# Substitutions in a nanobody designed against an RNase H domain

The target, an RNase H type-1 domain-containing protein: MKVYTDGSGNGKVCYVTADGRVRIKEYENVTNNEAEYLAVLLAVKELKGNLDVYSDSQLVVQQLNRKWSIRKDRLRKYAEMIWKHCEHRRVRFYWIPREKNPAGKVLG

The starting binder, a 116-residue nanobody: QVQLQESGGGLVQAGGSLRLSCAASGNISSIVWMGWYRQAPGKEREFVAGILVEILDPADSVKGRFTISRDNAKNTVYLQMNSLKPEDTAVYYCAAFDLREMKTYWGQGTQVTVSS

In silico complex, binder last:
Amino acid sequence: MKVYTDGSGNGKVCYVTADGRVRIKEYENVTNNEAEYLAVLLAVKELKGNLDVYSDSQLVVQQLNRKWSIRKDRLRKYAEMIWKHCEHRRVRFYWIPREKNPAGKVLG
Amino acid sequence: QVQLQESGGGLVQAGGSLRLSCAASGNISSIVWMGWYRQAPGKEREFVAGILVEILDPADSVKGRFTISRDNAKNTVYLQMNSLKPEDTAVYYCAAFDLREMKTYWGQGTQVTVSS
């Protein structure tokens, strides 16, 4: 299942799925990078089965694919939670350009 | 507040083609997803194809045989079904997600029957 995620520095995060499911949640006191991570966490936590996860954050995608180190403690904790929810299934993380991310259109 | 009207279903022989249409009306300015689900007797409803904003996503089971498209001027989504098989026999439902209400609207469904 394809799922598109987006997070904003104002604390709004969302995921949208190819089969038409939409989820929006707000968090207080988060950075833009934290919001991007929380959008992915929300998706893998709530959606079951094999996922292809799309984000327009290079940092999140490269860190979740273990290509880049994670120096900030809060981001590392989010990544660990995401990896935990991905156990026993296939979850892939892909980068997409912002202009092609439909989740960004949902958030506005 | 959103109405979906399907059309184009019917009986077709295996290997044939059909084009389903779904016209949306009412308060449609906040629709961000439109698509098709199908339900065969004794089975759960399954995703067929959708348009999320401008991204076209067919389900893997129909990839290469079914094509989804949209006519924004008519607020209509089409499902072109080619190389039909008896296992494609189902009721096909149009669906639309409205962002303002956070709600999925469903059509009444249109029967597609593929004879061998």
């Amino acid at each position: 299942m394809k799922v598109y995620t987006d997070g904003s520095g104002n604390g709004k995060v969302c995921y949208v799925t190819a089969d038409g499911r939409v989820r929006i949640k707000e968090y207080e006191n988060v950075t833009n990078n934290e919001a991007e991570y929380l959008a992915v966490l929300l998706a893998v936590k709530e959606l079951k089965g094999n996922l292809d996860v799309y984000s327009d954050s290079q940092l999140v995608v490269q860190q979740l694919n273990r290509k880049w180190s994670i120096r900030k403690d809060r981001l590392r904790k989010y990544a660990e939670m995401i990896w935990k929810h991905c156990e026993h299934r296939r979850v892939r993380f892909y980068w997409i350009p912002r202009e092609k991310n439909p989740a960004g259109k949902v958030l506005g | 507040q959103v109405q979906l009207q399907e059309s184009g279903g019917g009986l077709v022989q295996a290997g044939g083609s059909l084009r389903l249409s779904c016209a949306a009306s009412g308060n449609i300015s906040s629709i961000v997803w439109m698509g098709w689900y199908r339900q065969a007797p004794g089975k759960e409803r399954e995703f067929v194809a959708g348009i999320l904003v401008e991204i076209l996503d067919p389900a893997d089971s129909v990839k290469g045989r079914f094509t989804i498209s949209r006519d924004n001027a008519k607020n209509t989504v089409y499902l072109q079904m080619n190389s039909l098989k008896p296992e494609d026999t189902a009721v096909y439902y149009c669906a639309a997600f409205d962002l303002r209400e956070m709600k999925t609207y469903w059509g009444q469904g249109t029967q597609v029957t593929v004879s061998s």

The site spans target strands (K2, Y4, V16, T17, G20, V22, I24), a loop (A18, D19) and helical residues (K100, P102, K105, V106). The nanobody meets it with all three CDR loops and the framework residues Y37 and F47. Numbering runs sequentially along each chain rather than following an antibody scheme.

Every structure and outcome here is computed, and none is a lab measurement. Each mutant is built on the baseline, the best design so far, and compared with it.

## V53I

The binder's V53, in CDR2, rests against target P102 and K105. Does isoleucine enhance predicted binding?

Prediction: Yes, it does. I53 keeps both partners, and its extra carbon probably fits more snugly against the proline ring and the lysine's hydrocarbon stem. V53I joins the baseline.

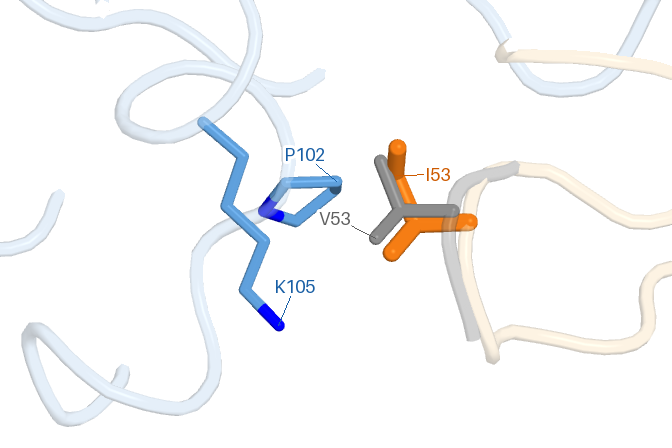
V53I beside target P102 and K105, with the old side chain gray, the new one orange and target residues blue. These views use one predicted model apiece and draw its polar contacts as dashes; a bond that most other predictions lack is treated as absent in the text.

## I53V and M102I

This mutant restores valine beside target P102 and K105 and replaces CDR3's M102, which touches target V22. Should we expect it to keep, gain or lose binding?

Prediction: It is likely to lose a great deal, and no reliable pose emerges. The mutant is simply the starting design plus M102I, so suspicion falls on that substitution. Isoleucine branches near the backbone and may fit badly where flexible methionine sits.

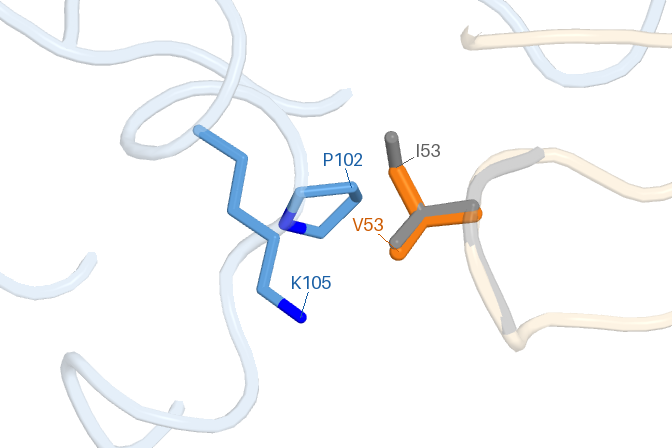
I53V with target P102 and K105.

## L52R

The binder's L52, in CDR2, nestles among target Y4, V16 and P102. Is it true that arginine here weakens modelled binding?

Prediction: Yes, severely. The complex can no longer be placed with confidence, plausibly because a long, charged side chain is a poor match for this hydrophobic patch.

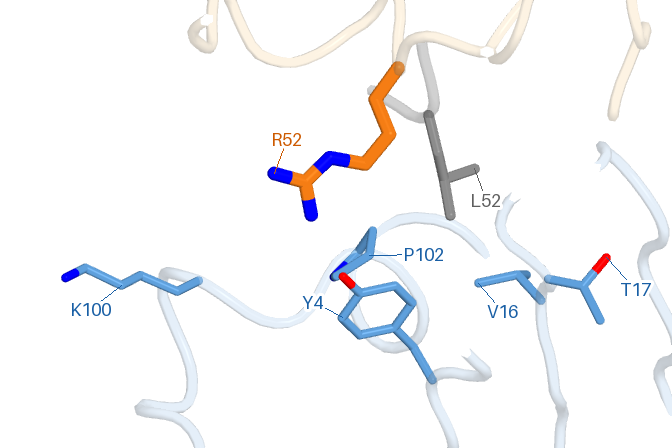
L52R laid onto the baseline's pose, with target Y4, V16, T17, K100 and P102.

## M102R

The binder's M102 lies against target V22. What is the expected effect of arginine?

Prediction: Essentially none. R102 leans on target I24 instead. A long, flexible side chain seems able to find a resting place here even when it carries a charge. The baseline keeps methionine.

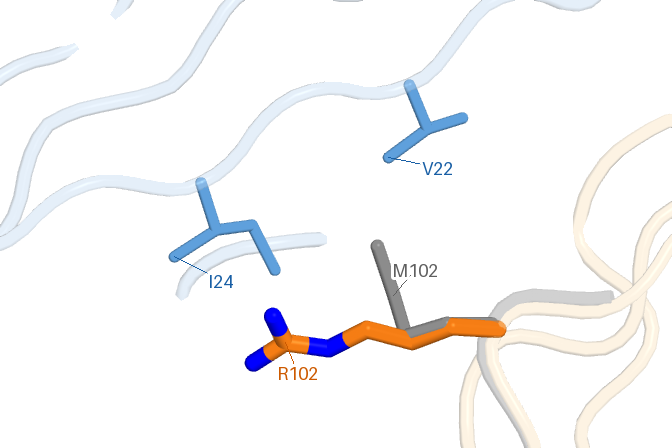
M102R with target V22 and I24.

## I55L and L99I

CDR2's I55 touches target Y4 and P102, while CDR3's L99 touches target V106. Does swapping these isomers enhance predicted binding?

Prediction: No, it is greatly diminished, with no dependable pose. Size and hydrophobicity are unchanged, which suggests that side-chain shape matters at one or both positions.

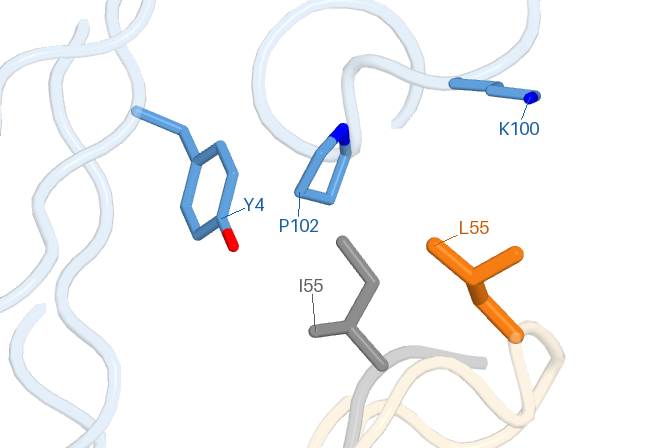
I55L laid onto the baseline's pose, with target Y4, K100 and P102.

## D57H and F97Y

CDR2's D57 forms a salt bridge with target K2 and touches target A18. CDR3's F97 sits against target V22. Is a mutant with histidine and tyrosine at these positions expected to keep, gain or lose binding?

Prediction: It is likely to gain substantially. H57 gives up the salt bridge and keeps A18, while both packing against and hydrogen bonding to target Y4. Y97 stays on V22. The new link to Y4 is an attractive explanation, but the substitutions arrive together and neither can claim the credit alone. Both join the baseline.

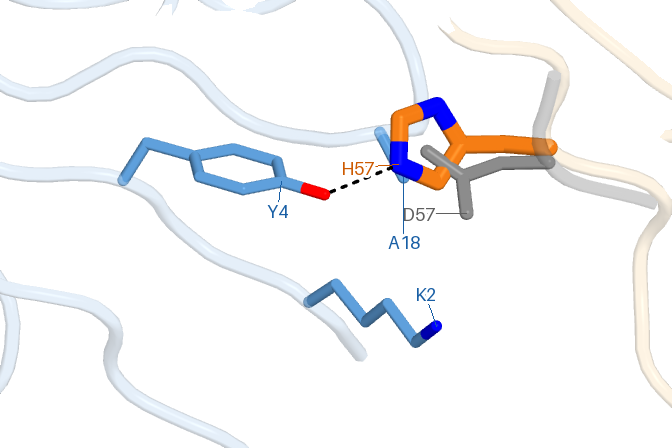
D57H with target K2, Y4 and A18.

## V32I and K103R

CDR1's V32 only grazes target V106, and CDR3's K103 has no lasting contact with the target. Does this pair of substitutions make modelled binding poorer?

Prediction: No, binding is comparable. I32 brushes target V22 as well as V106, and R103 remains unengaged. Such light contacts probably add little, and neither substitution is kept.

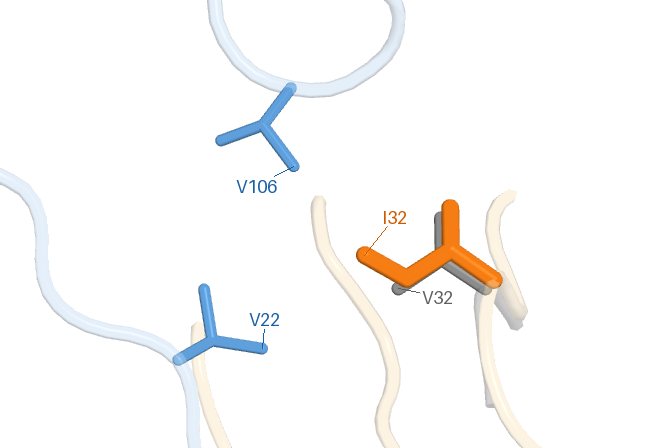
V32I with target V22 and V106.

## L52F

Back at the binder's L52, amid target Y4, V16 and P102, what effect should we expect from phenylalanine?

Prediction: A large loss of binding, with no trustworthy pose. Hydrophobicity alone is apparently not enough, and the rigid ring may be too bulky for the space leucine fills.

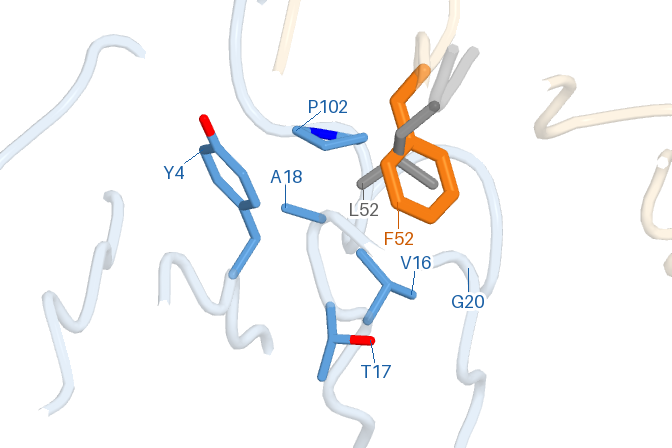
L52F with target Y4, V16, T17, A18, G20 and P102.

## I55L and L99F

In the current baseline, the binder's I55 rests on target P102 and its L99 on target V106. Do leucine and phenylalanine, respectively, enhance predicted binding?

Prediction: No, it drops sharply. L55 reaches target Y4 as well as P102, but F99 only skims V106. That loosened contact may be costly, although I55L appears in both poorly ranked mutants at position 99 and could also be responsible.

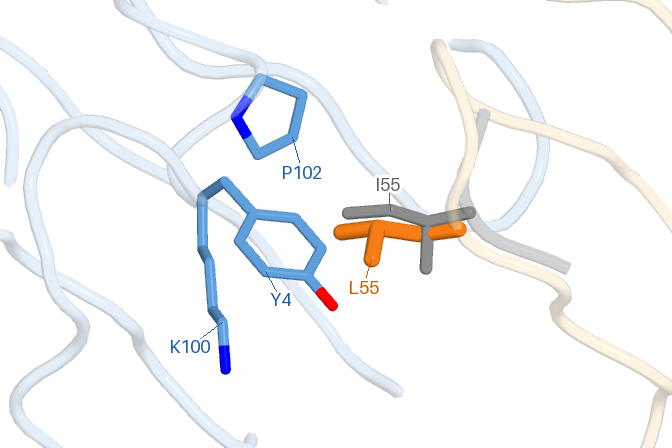
I55L with target Y4, K100 and P102.

## I55V

Valine trims one carbon from the binder's I55, which sits on target P102. Is binding expected to hold, rise or fall?

Prediction: It is likely to fall. V55 loses the packing on P102 and makes only glancing contact with target Y4, so it seems too short for the job. I55 stays.

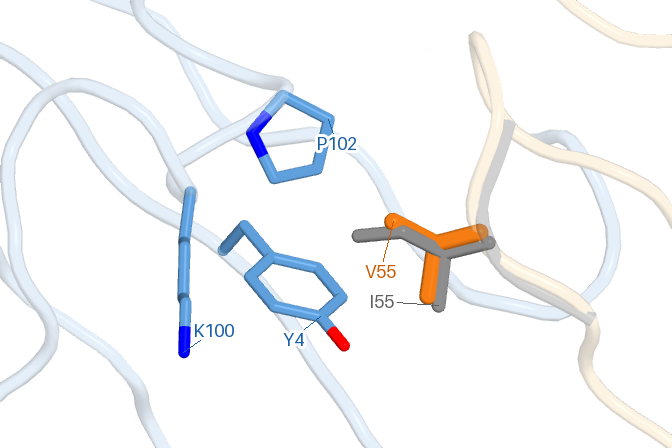
I55V with target Y4, K100 and P102.

## V32I

Here the binder's V32, in faint contact with target V106, changes on its own. Is predicted binding any poorer?

Prediction: No, it is about the same. I32 again brushes target V22 and V106, apparently too lightly to matter. The baseline retains valine.

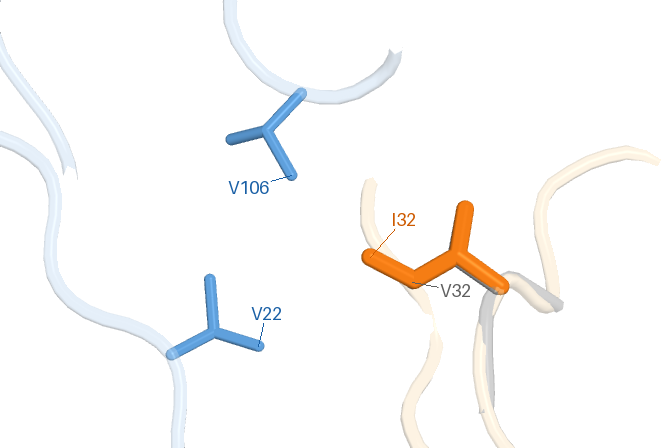
V32I on its own, with target V22 and V106.

## G50K and L52D

CDR2's G50 sits just within reach of target A18, and L52 contacts target Y4, V16 and P102. What is the expected effect of charging both positions?

Prediction: Much weaker binding, and no convincing pose. Aspartate would put a charge into the hydrophobic patch, while lysine needs far more room than glycine. Either could account for the loss.

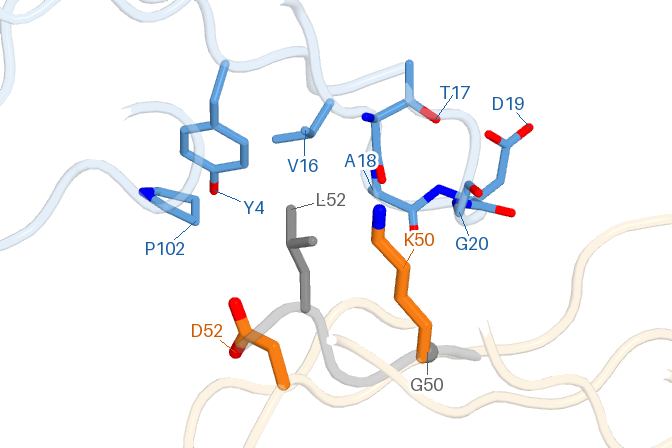
G50K and L52D laid onto the baseline's pose, with target Y4, V16, T17, A18, D19, G20 and P102.

## M34T

CDR1's M34 makes no persistent contact with the target. Does the smaller, polar threonine enhance modelled binding?

Prediction: No, it is essentially unaltered. T34 stays out of the interface too, which probably explains the indifference. M34 remains in the baseline.

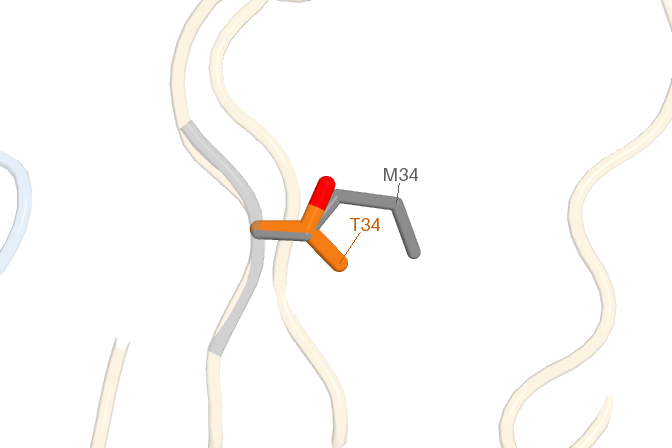
M34T, with no target residue near enough to draw.

## I55M and H57V

The binder's I55 touches target P102, and its H57 hydrogen bonds to target Y4 while packing against Y4 and A18. Should this double mutant be expected to keep, gain or lose binding?

Prediction: It is likely to lose heavily. M55 contacts both Y4 and P102, but V57 holds only A18. Losing histidine's grip on Y4 is a plausible cause, though methionine may contribute.

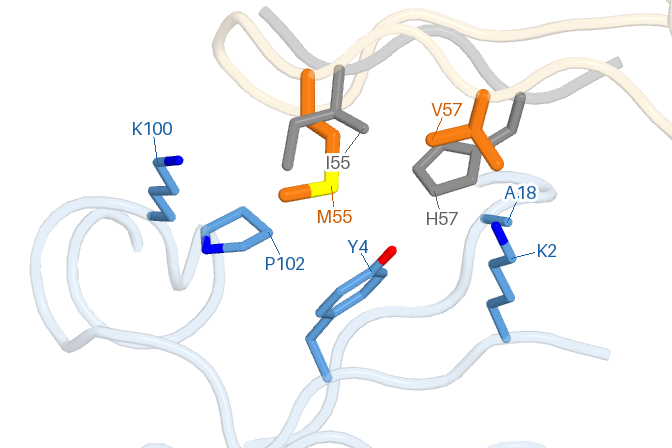
I55M and H57V with target K2, Y4, A18, K100 and P102.

## H57F

Phenylalanine puts a different ring in place of the binder's H57, beside target Y4 and A18. Is it true that this weakens predicted binding?

Prediction: Yes, by a wide margin. F57 packs against target K2, Y4 and A18 but cannot make the hydrogen bond, and the binder's L52 loses its own contact with Y4. The position seems to need histidine's compact, polar ring, since a larger nonpolar one may disturb its neighbours.

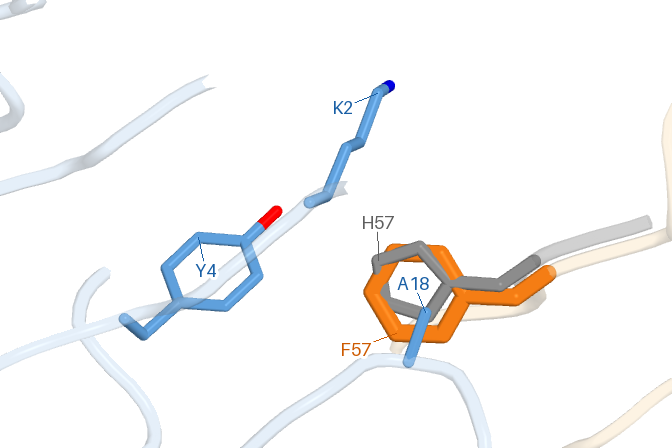
H57F with target K2, Y4 and A18.

## E54D

CDR2's E54 has no stable partner on the target. What should we expect from shortening it to aspartate?

Prediction: No real change in binding. D54 keeps the charge and likewise finds no partner. The neighbouring I55 picks up a contact with target Y4, without evident benefit, and E54 stays.

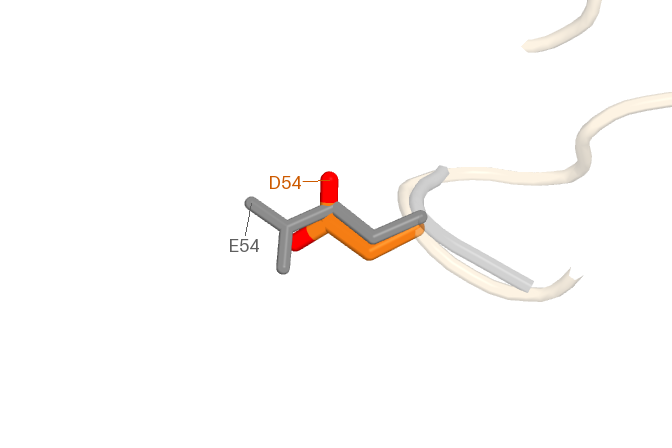
E54D, with no target residue close enough to show.

## W33Y and I55Y

CDR1's W33 hydrogen bonds to the backbone of target A18 and lies against target D19 and G20. The binder's I55 rests on target P102. Do tyrosines at both positions enhance predicted binding?

Prediction: No, it is greatly diminished, and the pose becomes uncertain. Tyrosine may fail to reproduce tryptophan's hydrogen bond geometry, or may crowd position 55. This mutant cannot separate the two.

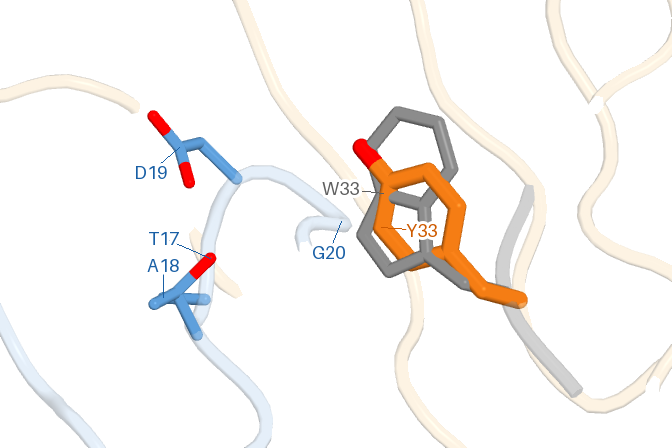
W33Y with target T17, A18, D19 and G20.

## What this target wants

The best design carries V53I, D57H and F97Y. It ranks far above the start, and its interface is predicted with confidence.

Its sequence: QVQLQESGGGLVQAGGSLRLSCAASGNISSIVWMGWYRQAPGKEREFVAGILIEILHPADSVKGRFTISRDNAKNTVYLQMNSLKPEDTAVYYCAAYDLREMKTYWGQGTQVTVSS

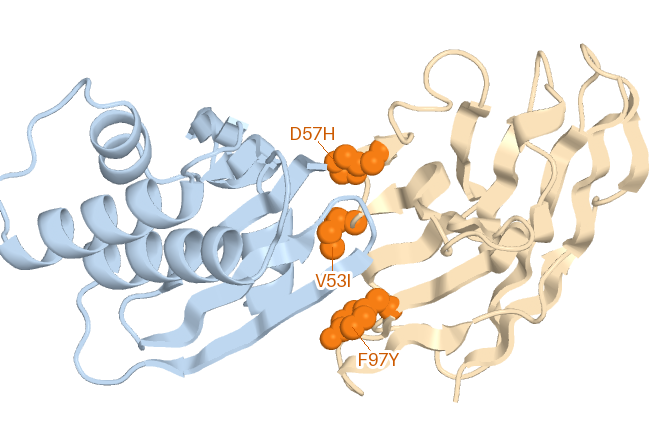
The final complex, with the target pale blue, the binder pale orange and side chains that differ from the start as orange spheres.

The predictions favor a closely fitted, aliphatic CDR2: leucine at 52 among target Y4, V16 and P102, isoleucine at 53 against target P102 and K105, and isoleucine at 55 on target P102. At 57 they favor histidine, which offers target Y4 both packing and a hydrogen bond.

The target's A18–D19 loop is held by backbone hydrogen bonds from the binder's W33 and Y37, with F47 packed alongside. In CDR3, Y97 covers target V22 and L99 meets target V106. None of these five is changed alone, so their individual importance is less certain.

The models argue against charge or an aromatic ring at binder position 52, shortening 53 or 55, a nonpolar replacement for H57, and probably isoleucine at 102. Binder positions 32, 34, 54 and 103 tolerate the substitutions tried, as 102 tolerates arginine, but none brings a predicted gain. On this surface, the right shape appears to count for more than extra contacts.